Changing a nanobody against ThiS, one mutant at a time

The target is the thiamine biosynthesis protein ThiS from Bacteroidota: MEVIVNNERTPITSNKLSALLDQLNIKESKGVAVAINDRVLPKKHWPTQTLKDQDKVTIIRATQGG

The starting nanobody, numbered sequentially along its chain, is: QVKLQESGGGLVQPGESLTLSCAVSVRSATIVQSGWYRQAPGKQREMVASILLNGNTNYLDSVKGRFTVSRDNTKNTVKLQMNSLKPEDTAIYYCNAIVVIGDDDYDYWGQGTQVTVSS

Computed backbone of the complex, before any changes:
Amino acid sequence: MEVIVNNERTPITSNKLSALLDQLNIKESKGVAVAINDRVLPKKHWPTQTLKDQDKVTIIRATQGG
Amino acid sequence: QVKLQESGGGLVQPGESLTLSCAVSVRSATIVQSGWYRQAPGKQREMVASILLNGNTNYLDSVKGRFTVSRDNTKNTVKLQMNSLKPEDTAIYYCNAIVVIGDDDYDYWGQGTQVTVSS
């Protein structure tokens, strides 16, 4: 199964968003947003969100002061 | 605190254009998604267009090619250019923003602006 993370094809073995974030070494959620198919997923839904083959995942790092 | 203020609604004839504008006031928070929803009488509110912090856009299928969402970061405004308007586009249009504050995200809405396309 493959998803597209920030425009890069990314093989995954689990369909869970949390597993993808672990695979990407995203350990701190402060200032981070995730969009699936160009729609932001609120953080409260991250633990239960599943992914489909070819889903587009965008990791957004919010920058303070800018 | 985040405040949204819409403008630009009105009454138009089919085929005409309108530009909606949303002034976004924000302190100590980052807007990660903004955009526009609409609600017609007797219908559920639906997303019309959204734009992410990185510039990626998403559109309702029935407005693709006619509507364009844009963001001016220097003026903290979000605009919706609506071309080739149809009676089916008649609705109250709401500005929406999703902001990140620390570990939480929050959803903010404007009061809405009426768009009426005569039939």
């Amino acid at each position: 199964m493959e998803v597209i993370v920030n425009n890069e094809r990314t093989p995954i073995t689990s369909n869970k968003l949390s597993a993808l974030l672990d695979q990407l070494n995203i350990k701190e959620s402060k200032g981070v947003a995730v969009a699936i198919n160009d729609r932001v997923l609120p953080k409260k839904h991250w633990p239960t969100q599943t992914l489909k083959d070819q889903d587009k995942v965008t990791i957004i790092r919010a920058t303070q002061g800018g | 605190q985040v405040k949204l203020q819409e403008s630009g609604g009105g009454l138009v004839q089919p085929g005409e254009s309108l530009t909606l504008s949303c002034a976004v006031s924000v302190r100590s928070a980052t807007i990660v998604q903004s955009g526009w929803y609409r609600q017609a009488p007797g219908k559920q509110r639906e997303m019309v267009a959204s734009i992410l912090l990185n510039g990626n856009t998403n559109y309702l299928d029935s407005v693709k090619g006619r509507f364009t969402v844009s963001r001016d970061n220097t003026k903290n405004t979000v605009k919706l250019q609506m071309n080739s308007l149809k009676p089916e586009d008649t609705a109250i249009y709401y500005c929406n923003a999703i902001v990140v504050i620390g570990d939480d995200d929050y959803d903010y809405w404007g009061q809405g602006t009426q768009v009426t396309v005569s039939s």

All the structures and binding outcomes here come from prediction, and none has been measured.

The mutant S28A+L52E is expected to hurt binding badly. The binder's Ser28, in CDR1, has no lasting contact with the target, whereas its Leu52, in CDR2, rests against the target's Ala35, Asp38 and Ile60. The mutant cannot be placed reliably on the target, so there are no new contacts to read. A glutamate beside an aspartate and two nonpolar side chains is a plausible cause, but the two changes are not separated. The starting design stays.

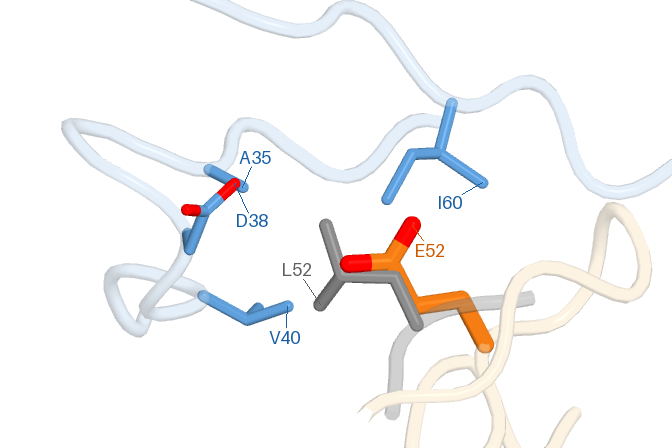
L52E beside the target's Ala35, Asp38, Val40 and Ile60, with the old side chain in gray, the new one in orange and target residues in blue. Each close-up shows one of several predicted models, with close polar atoms joined by dashes; a bond that most other predictions lack is treated as absent in the text.

N54P, also in CDR2, is expected to help. The binder's Asn54 only grazes the target's Thr58, while proline lies against the target's Ile60. Its nonpolar ring suits that side chain and may also stiffen the loop, which appears to outweigh a lost contact between the binder's Val32 and the target's Val40. The N54P mutant becomes the best design so far.

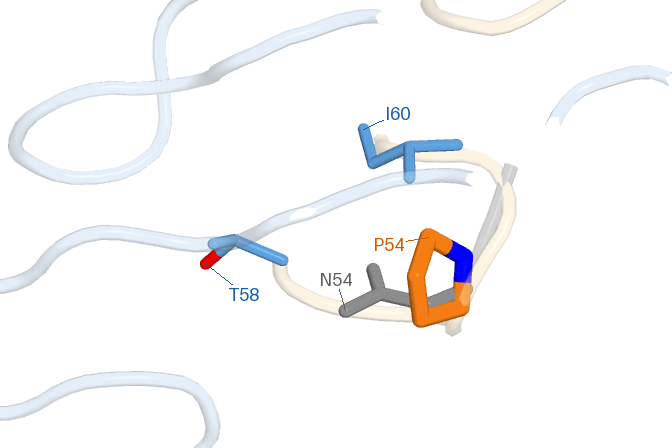
N54P with the target's Thr58 and Ile60.

Next door, L53G is expected to hurt. The binder's Leu53 also leans on the target's Ile60, and glycine, having no side chain, keeps no lasting contact. The binder's Val32 regains the target's Val40, but that does not seem to repay the loss of nonpolar cover over Ile60. Leucine is kept.

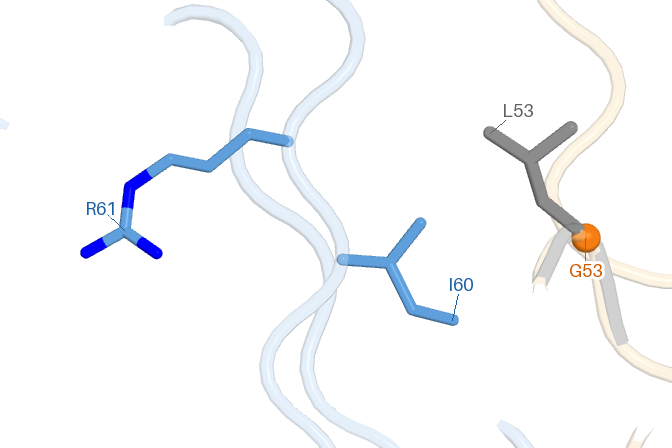
L53G with the target's Ile60 and Arg61.

Together, T30I+G102Y are expected to weaken binding. In CDR1, the binder's Thr30 touches the target's Ala62 and hydrogen-bonds to its backbone; isoleucine keeps the touch but has no hydroxyl for the bond. In CDR3, Tyr102 retains the glycine's backbone hydrogen bond with the target's Gly31, and adds contact with the target's Lys30 and a backbone bond to its Lys43. The missing hydroxyl or the replacement of a flexible glycine could be responsible. Neither change is kept.

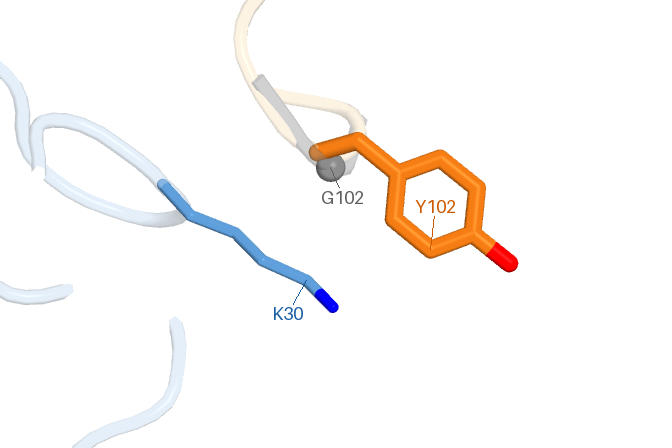
G102Y with the target's Lys30.

D103E, in CDR3, is expected to leave binding about the same. Like the binder's Asp103, the longer glutamate hydrogen-bonds to the target's Ser29 and to the backbone of Lys30, lies along Lys30, and bonds through its own backbone to Lys43. Only the salt bridge with that Lys43 disappears, which suggests that it contributes little. The N54P mutant remains the best design so far.

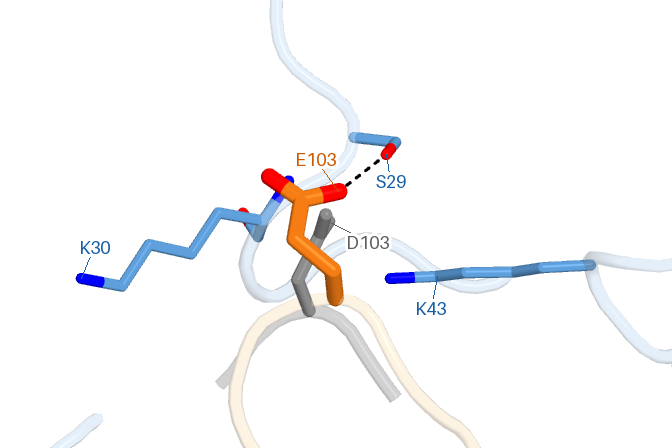
D103E with the target's Ser29, Lys30 and Lys43.

With T57N+G102Y, the change is expected to hurt a great deal. Beforehand, the binder's Thr57 in CDR2 merely brushes the target's Asp38, and its Gly102 pairs backbone to backbone with the target's Gly31. Afterward, the prediction finds no dependable arrangement of the two proteins. Tyr102 has now appeared in two poorer mutants, but never alone, so its share is unknown. The pair is dropped.

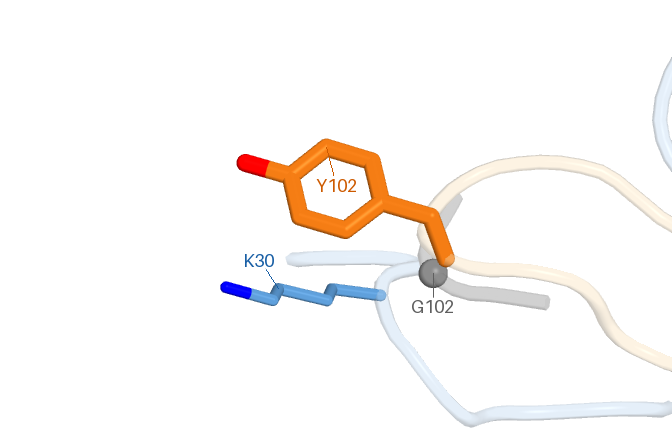
G102Y, from T57N+G102Y, with the target's Lys30.

V100F, in CDR3, is expected to hurt severely. The binder's Val100 sits against the target's Gly31 and Ala62. Phenylalanine keeps these and also reaches the target's Val32, Ala33 and Lys43, but the binder's Gly102 loses its backbone bond with Gly31, and its Asp103 loses the hydrogen bonds to the target's Ser29 and Lys30. The ring probably wedges the loop away from its polar partners, so that touching more of the target brings a poorer fit. Valine stays.

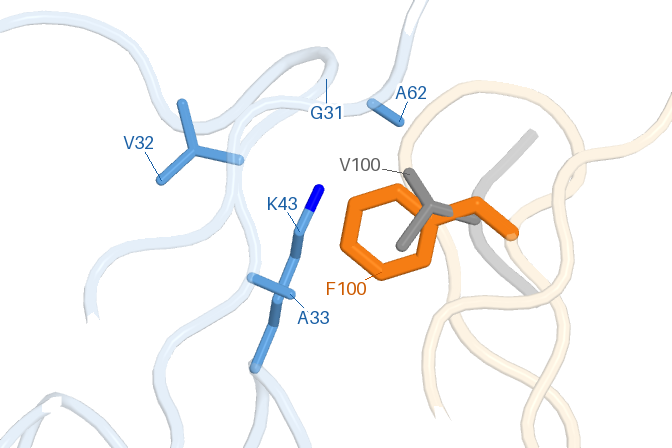
V100F with the target's Gly31, Val32, Ala33, Lys43 and Ala62.

Adding one carbon in CDR1, V32I is expected to hurt. The binder's Val32 contacts the target's Ala33 and Ile60, and isoleucine keeps Ala33 but trades Ile60 for Val40. Elsewhere the binder's Asn58 gains contact with the target's Asp38, while its Val100 leaves Ala62 and its Asp105 no longer lies against Lys43. The larger side chain seems to shift the binder enough to loosen CDR3, and it is not adopted.

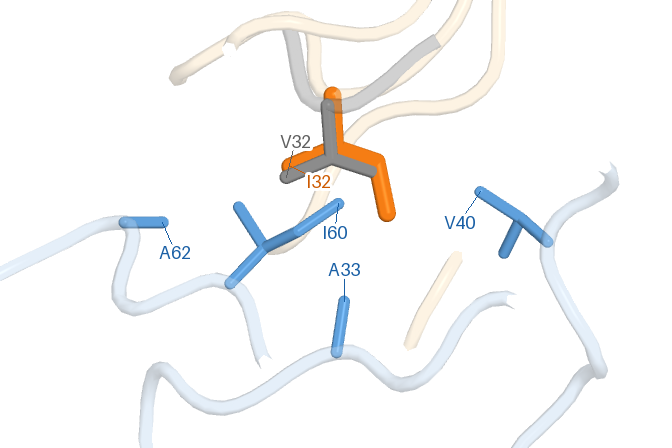
V32I with the target's Ala33, Val40, Ile60 and Ala62.

Binding is expected to suffer with D105N, in CDR3. The binder's Asp105 nestles against the target's Pro42 and Lys43 and accepts a hydrogen bond from the Lys43 backbone. Asparagine is nearly the same shape but only skims these and nearby residues. Lys43 lies in a helix, and a carboxylate is probably a better partner than a neutral amide for its backbone NH and positive side chain. Aspartate is retained.

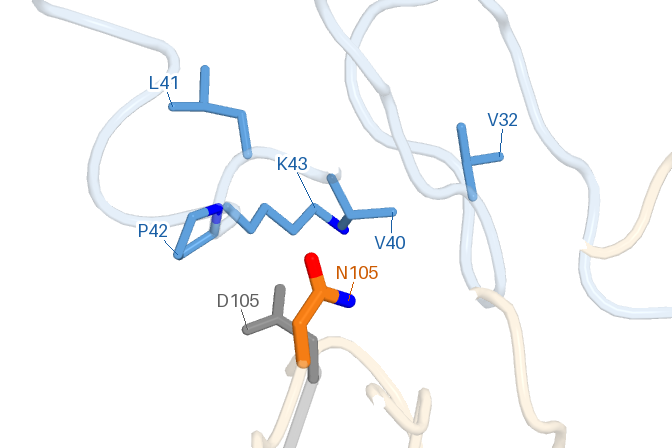
D105N with the target's Val32, Val40, Leu41, Pro42 and Lys43.

V100A is expected to hurt greatly. Where the binder's valine meets the target's Gly31 and Ala62, alanine hardly reaches Ala62. The binder's Asp103 also loses its contact along the target's Lys30 and its backbone bond to Lys43, although Asp105 gains a salt bridge to that lysine. Taken with V100F, this suggests a space of closely defined size, in which valine props the loop at a suitable distance. The change is discarded.

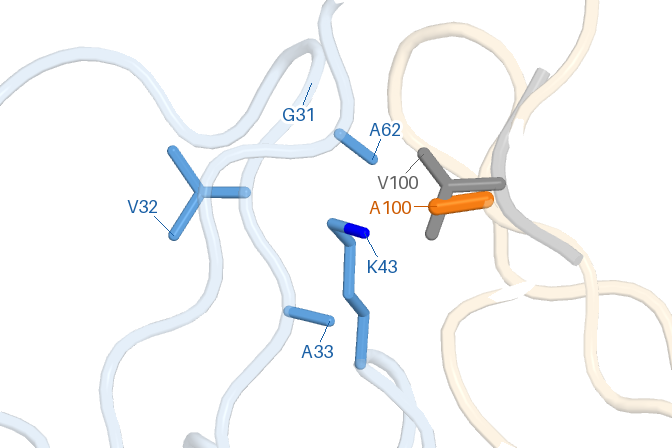
V100A with the target's Gly31, Val32, Ala33, Lys43 and Ala62.

For L52R, the expected harm is large. The binder's leucine fits among the target's Ala35, Asp38 and Ile60, but with arginine the model gives no trustworthy complex. Although a positive charge might seem to complement Asp38, the site is largely nonpolar. Both charged replacements tried here accompany the same failure, which points to a need for a hydrophobic side chain. Leu52 stays.

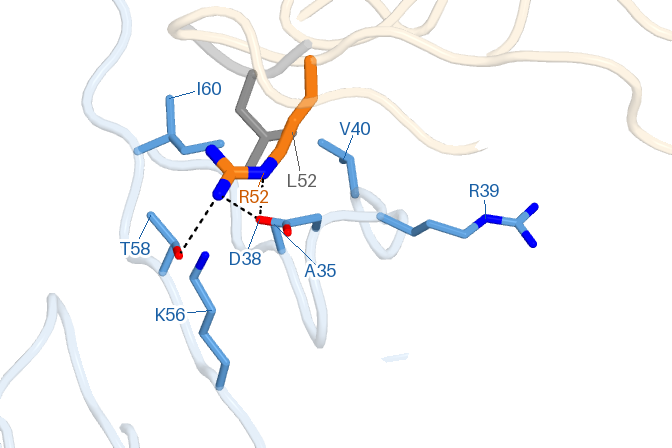
L52R with the target's Ala35, Asp38, Arg39, Val40, Lys56, Thr58 and Ile60.

The mutant N58Y+D103E is expected to help. In CDR2, the binder's Asn58 makes only glancing contact with the target's Asn37, Asp38 and Arg39, whereas tyrosine lies against Arg39, a side chain well suited to an aromatic ring. The binder's Glu103 keeps its links to the target's Ser29, the Lys30 side chain and Lys43, but loses the salt bridge and the bond to the Lys30 backbone, and comes near the like charge of the target's Glu28. Since D103E alone made little difference, the tyrosine is the likely source of the gain. Both changes join N54P in the best design so far.

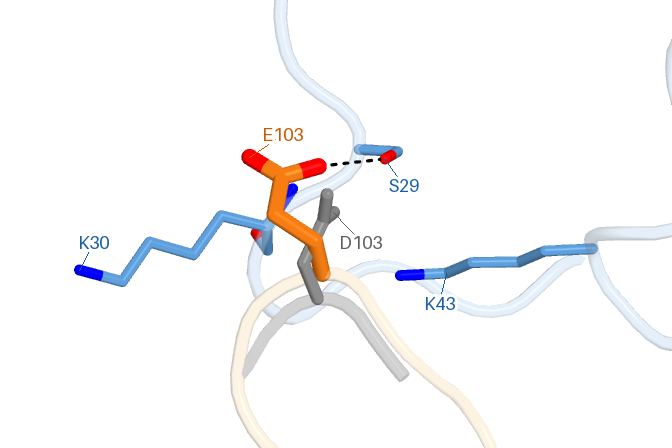
D103E, from N58Y+D103E, with the target's Ser29, Lys30 and Lys43.

T30S+L53V, which shortens two side chains, is expected to hurt. The binder's Thr30 rests on the target's Ala62, while serine only brushes Ala62 and Thr63. The binder's Leu53 reaches the target's Ile60, while valine holds no lasting contact. The latter loss echoes L53G and suggests that position 53 needs leucine's length, though either change may contribute. Neither is carried forward.

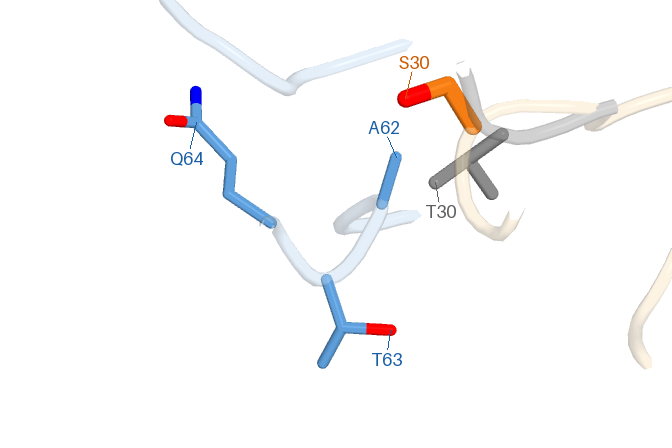
T30S with the target's Ala62, Thr63 and Gln64.

D105G is expected to hurt considerably. Glycine gives up the binder's contacts with the target's Pro42 and Lys43, including the hydrogen bond to the Lys43 backbone. The binder's Val100 also slips from the target's Gly31, and a new contact between its Leu52 and the target's Thr58 does not compensate. As with asparagine, removing the carboxylate appears to release an anchor of CDR3. The best design so far is unchanged.

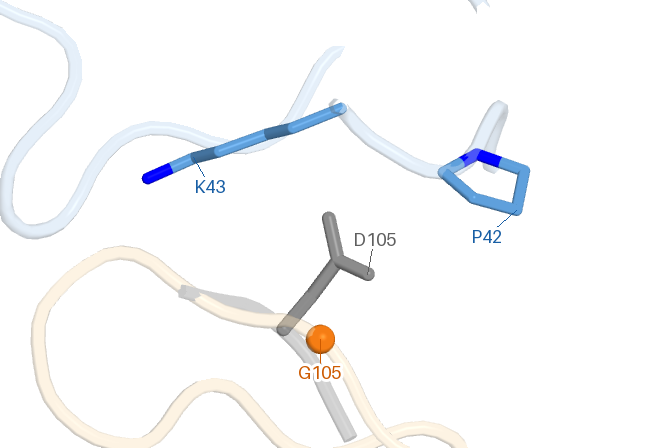
D105G with the target's Pro42 and Lys43.

In CDR1, S28I is expected to help. Neither serine nor isoleucine at this binder position has a lasting contact with the target, so direct contacts do not explain the result. Nearby, the binder's Thr30 leaves the target's Ala62, and its Ala29 forms a backbone-to-backbone hydrogen bond with the target's Thr63. The backbones of the binder's Val100 and Gly102 also gain bonds to the target's Gln64 and Lys43, respectively. Isoleucine may favor a loop shape that allows these bonds. S28I is added to the best design so far.

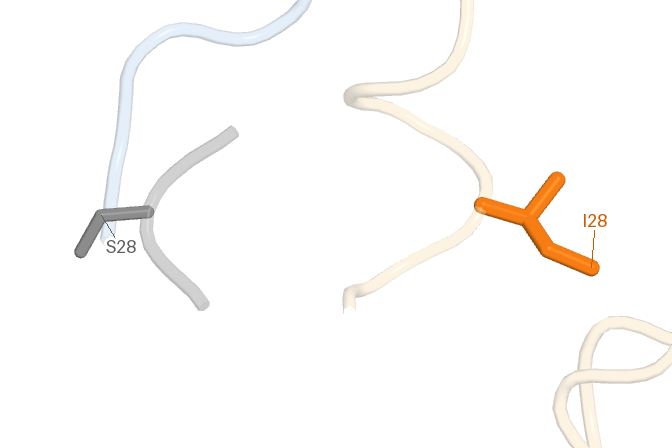
S28I, with the old binder laid onto the new pose and no target residue close enough to be drawn.

On its own, T57N is expected to do substantial harm. The binder's Thr57 only grazes the target's Asp38 and asparagine has no stable contact, so the local difference explains little. Farther off, the binder's Ala29, Met47 and Pro54 lose the target's Thr63, Arg39 and Ile60, respectively, while its Gln33 gains a bond to the Asp38 backbone and its Leu53 meets Thr58. Threonine may support the shape of CDR2, and its loss could also account for the earlier T57N+G102Y result. Thr57 is kept.

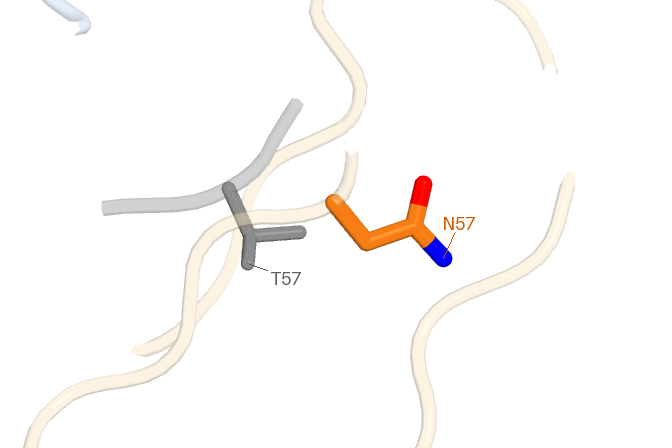
T57N, with no target residue close enough to be drawn.

The pair L52I+D105L is expected to hurt markedly. The binder's Ile52 keeps leucine's contacts with the target's Ala35, Asp38 and Ile60 and adds Thr58. Its Leu105 touches the target's Ala33 and Lys43, but loses Pro42 and cannot accept the hydrogen bond that aspartate did. The binder's Thr30 and Val100 settle onto the target's Ala62, while its backbone bonds to Thr63 and Gln64 disappear, as does the contact of Val100 with Gly31. The other position 105 mutants make the lost carboxylate a suspect, but this one cannot divide the blame. Both changes are set aside.

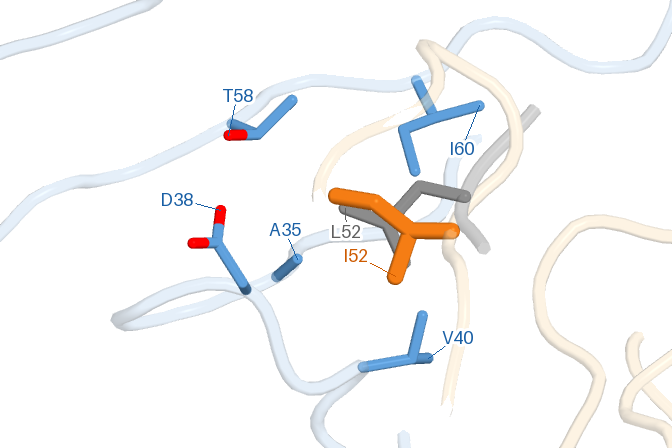
L52I, from L52I+D105L, with the target's Ala35, Asp38, Val40, Thr58 and Ile60.

Q33G+E103D is expected to hurt heavily. In CDR1, the binder's Gln33 lies against the target's Val40 and hydrogen-bonds to its backbone, whereas glycine scarcely reaches it. The binder's Asp103 keeps the glutamate's contacts with the target's Ser29, Lys30 and Lys43 and restores the bond to the Lys30 backbone. Because the two acids performed alike earlier, losing the glutamine is the more probable cause. The best design so far stands.

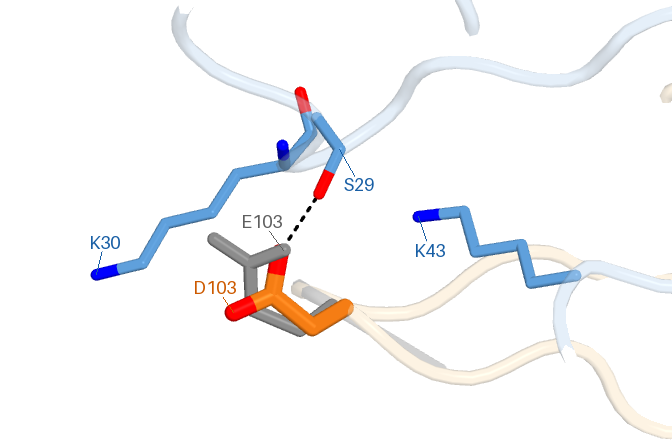
E103D with the target's Ser29, Lys30 and Lys43.

L52I alone is expected to hurt. The binder's Ile52 keeps the target's Asp38 and Ile60 but loses Ala35. The binder's Thr30 and Val100 again move onto the target's Ala62, and the backbone bonds to Thr63, Gln64 and Lys43 that arrived with S28I are lost. Isoleucine branches closer to the backbone than leucine, so shape seems to matter here as well as hydrophobicity. The harm is smaller than with L52I+D105L, implying that D105L added to it. Leucine remains.

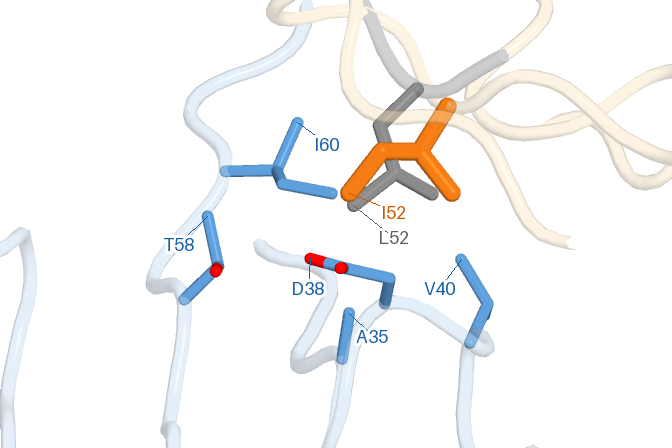
L52I with the target's Ala35, Asp38, Val40, Thr58 and Ile60.

The best design overall carries S28I+N54P+N58Y+D103E. It is expected to bind far better than the starting nanobody, although its modelled interface is only moderately confident. Its sequence is: QVKLQESGGGLVQPGESLTLSCAVSVRIATIVQSGWYRQAPGKQREMVASILLPGNTYYLDSVKGRFTVSRDNTKNTVKLQMNSLKPEDTAIYYCNAIVVIGEDDYDYWGQGTQVTVSS

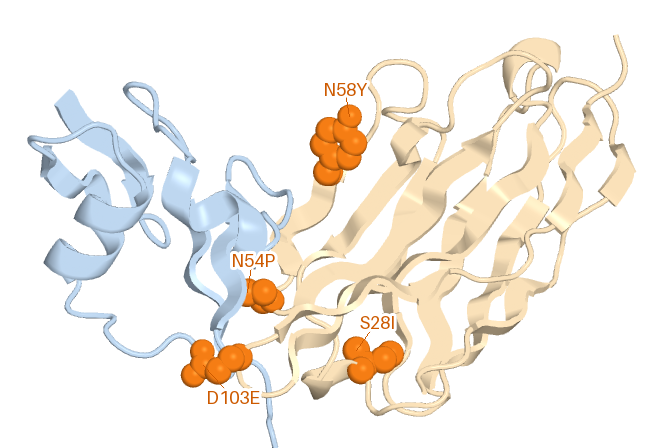
The final complex, with the target in pale blue, the binder in pale orange and the side chains that differ from the start as orange spheres.

For this target, the predictions favor closely fitted nonpolar side chains over the surface formed by its Ala33, Ala35, Val40 and Ile60. The binder supplies them with Val32, Leu52, Leu53 and Pro54, joined by Ile98 against Val40. Beside this patch, the models favor the binder's Gln33 for reaching the target's Val40 backbone and a tyrosine at position 58 against the target's Arg39. The binder's Met47 also touches Arg39 and its Asn56 hydrogen-bonds to the target's Asp38, but these two, like Ile98, are untested.

In CDR3, the predictions favor valine at 100 against the target's Gly31, either acid at 103 beside its Ser29 and Lys30, and aspartate at 105 against its Pro42 and Lys43. Gly102 bonds to the target through its backbone, and no mutant with tyrosine there improves. Away from direct contact, the binder's Ile28 and Thr57 are preferred, probably for the loop shapes they support. The changes that the predictions advise against are a charge or a different branching at 52, a shorter side chain at 53, extra bulk at 32, a much larger or smaller residue at 100, and loss of the carboxylate at 105.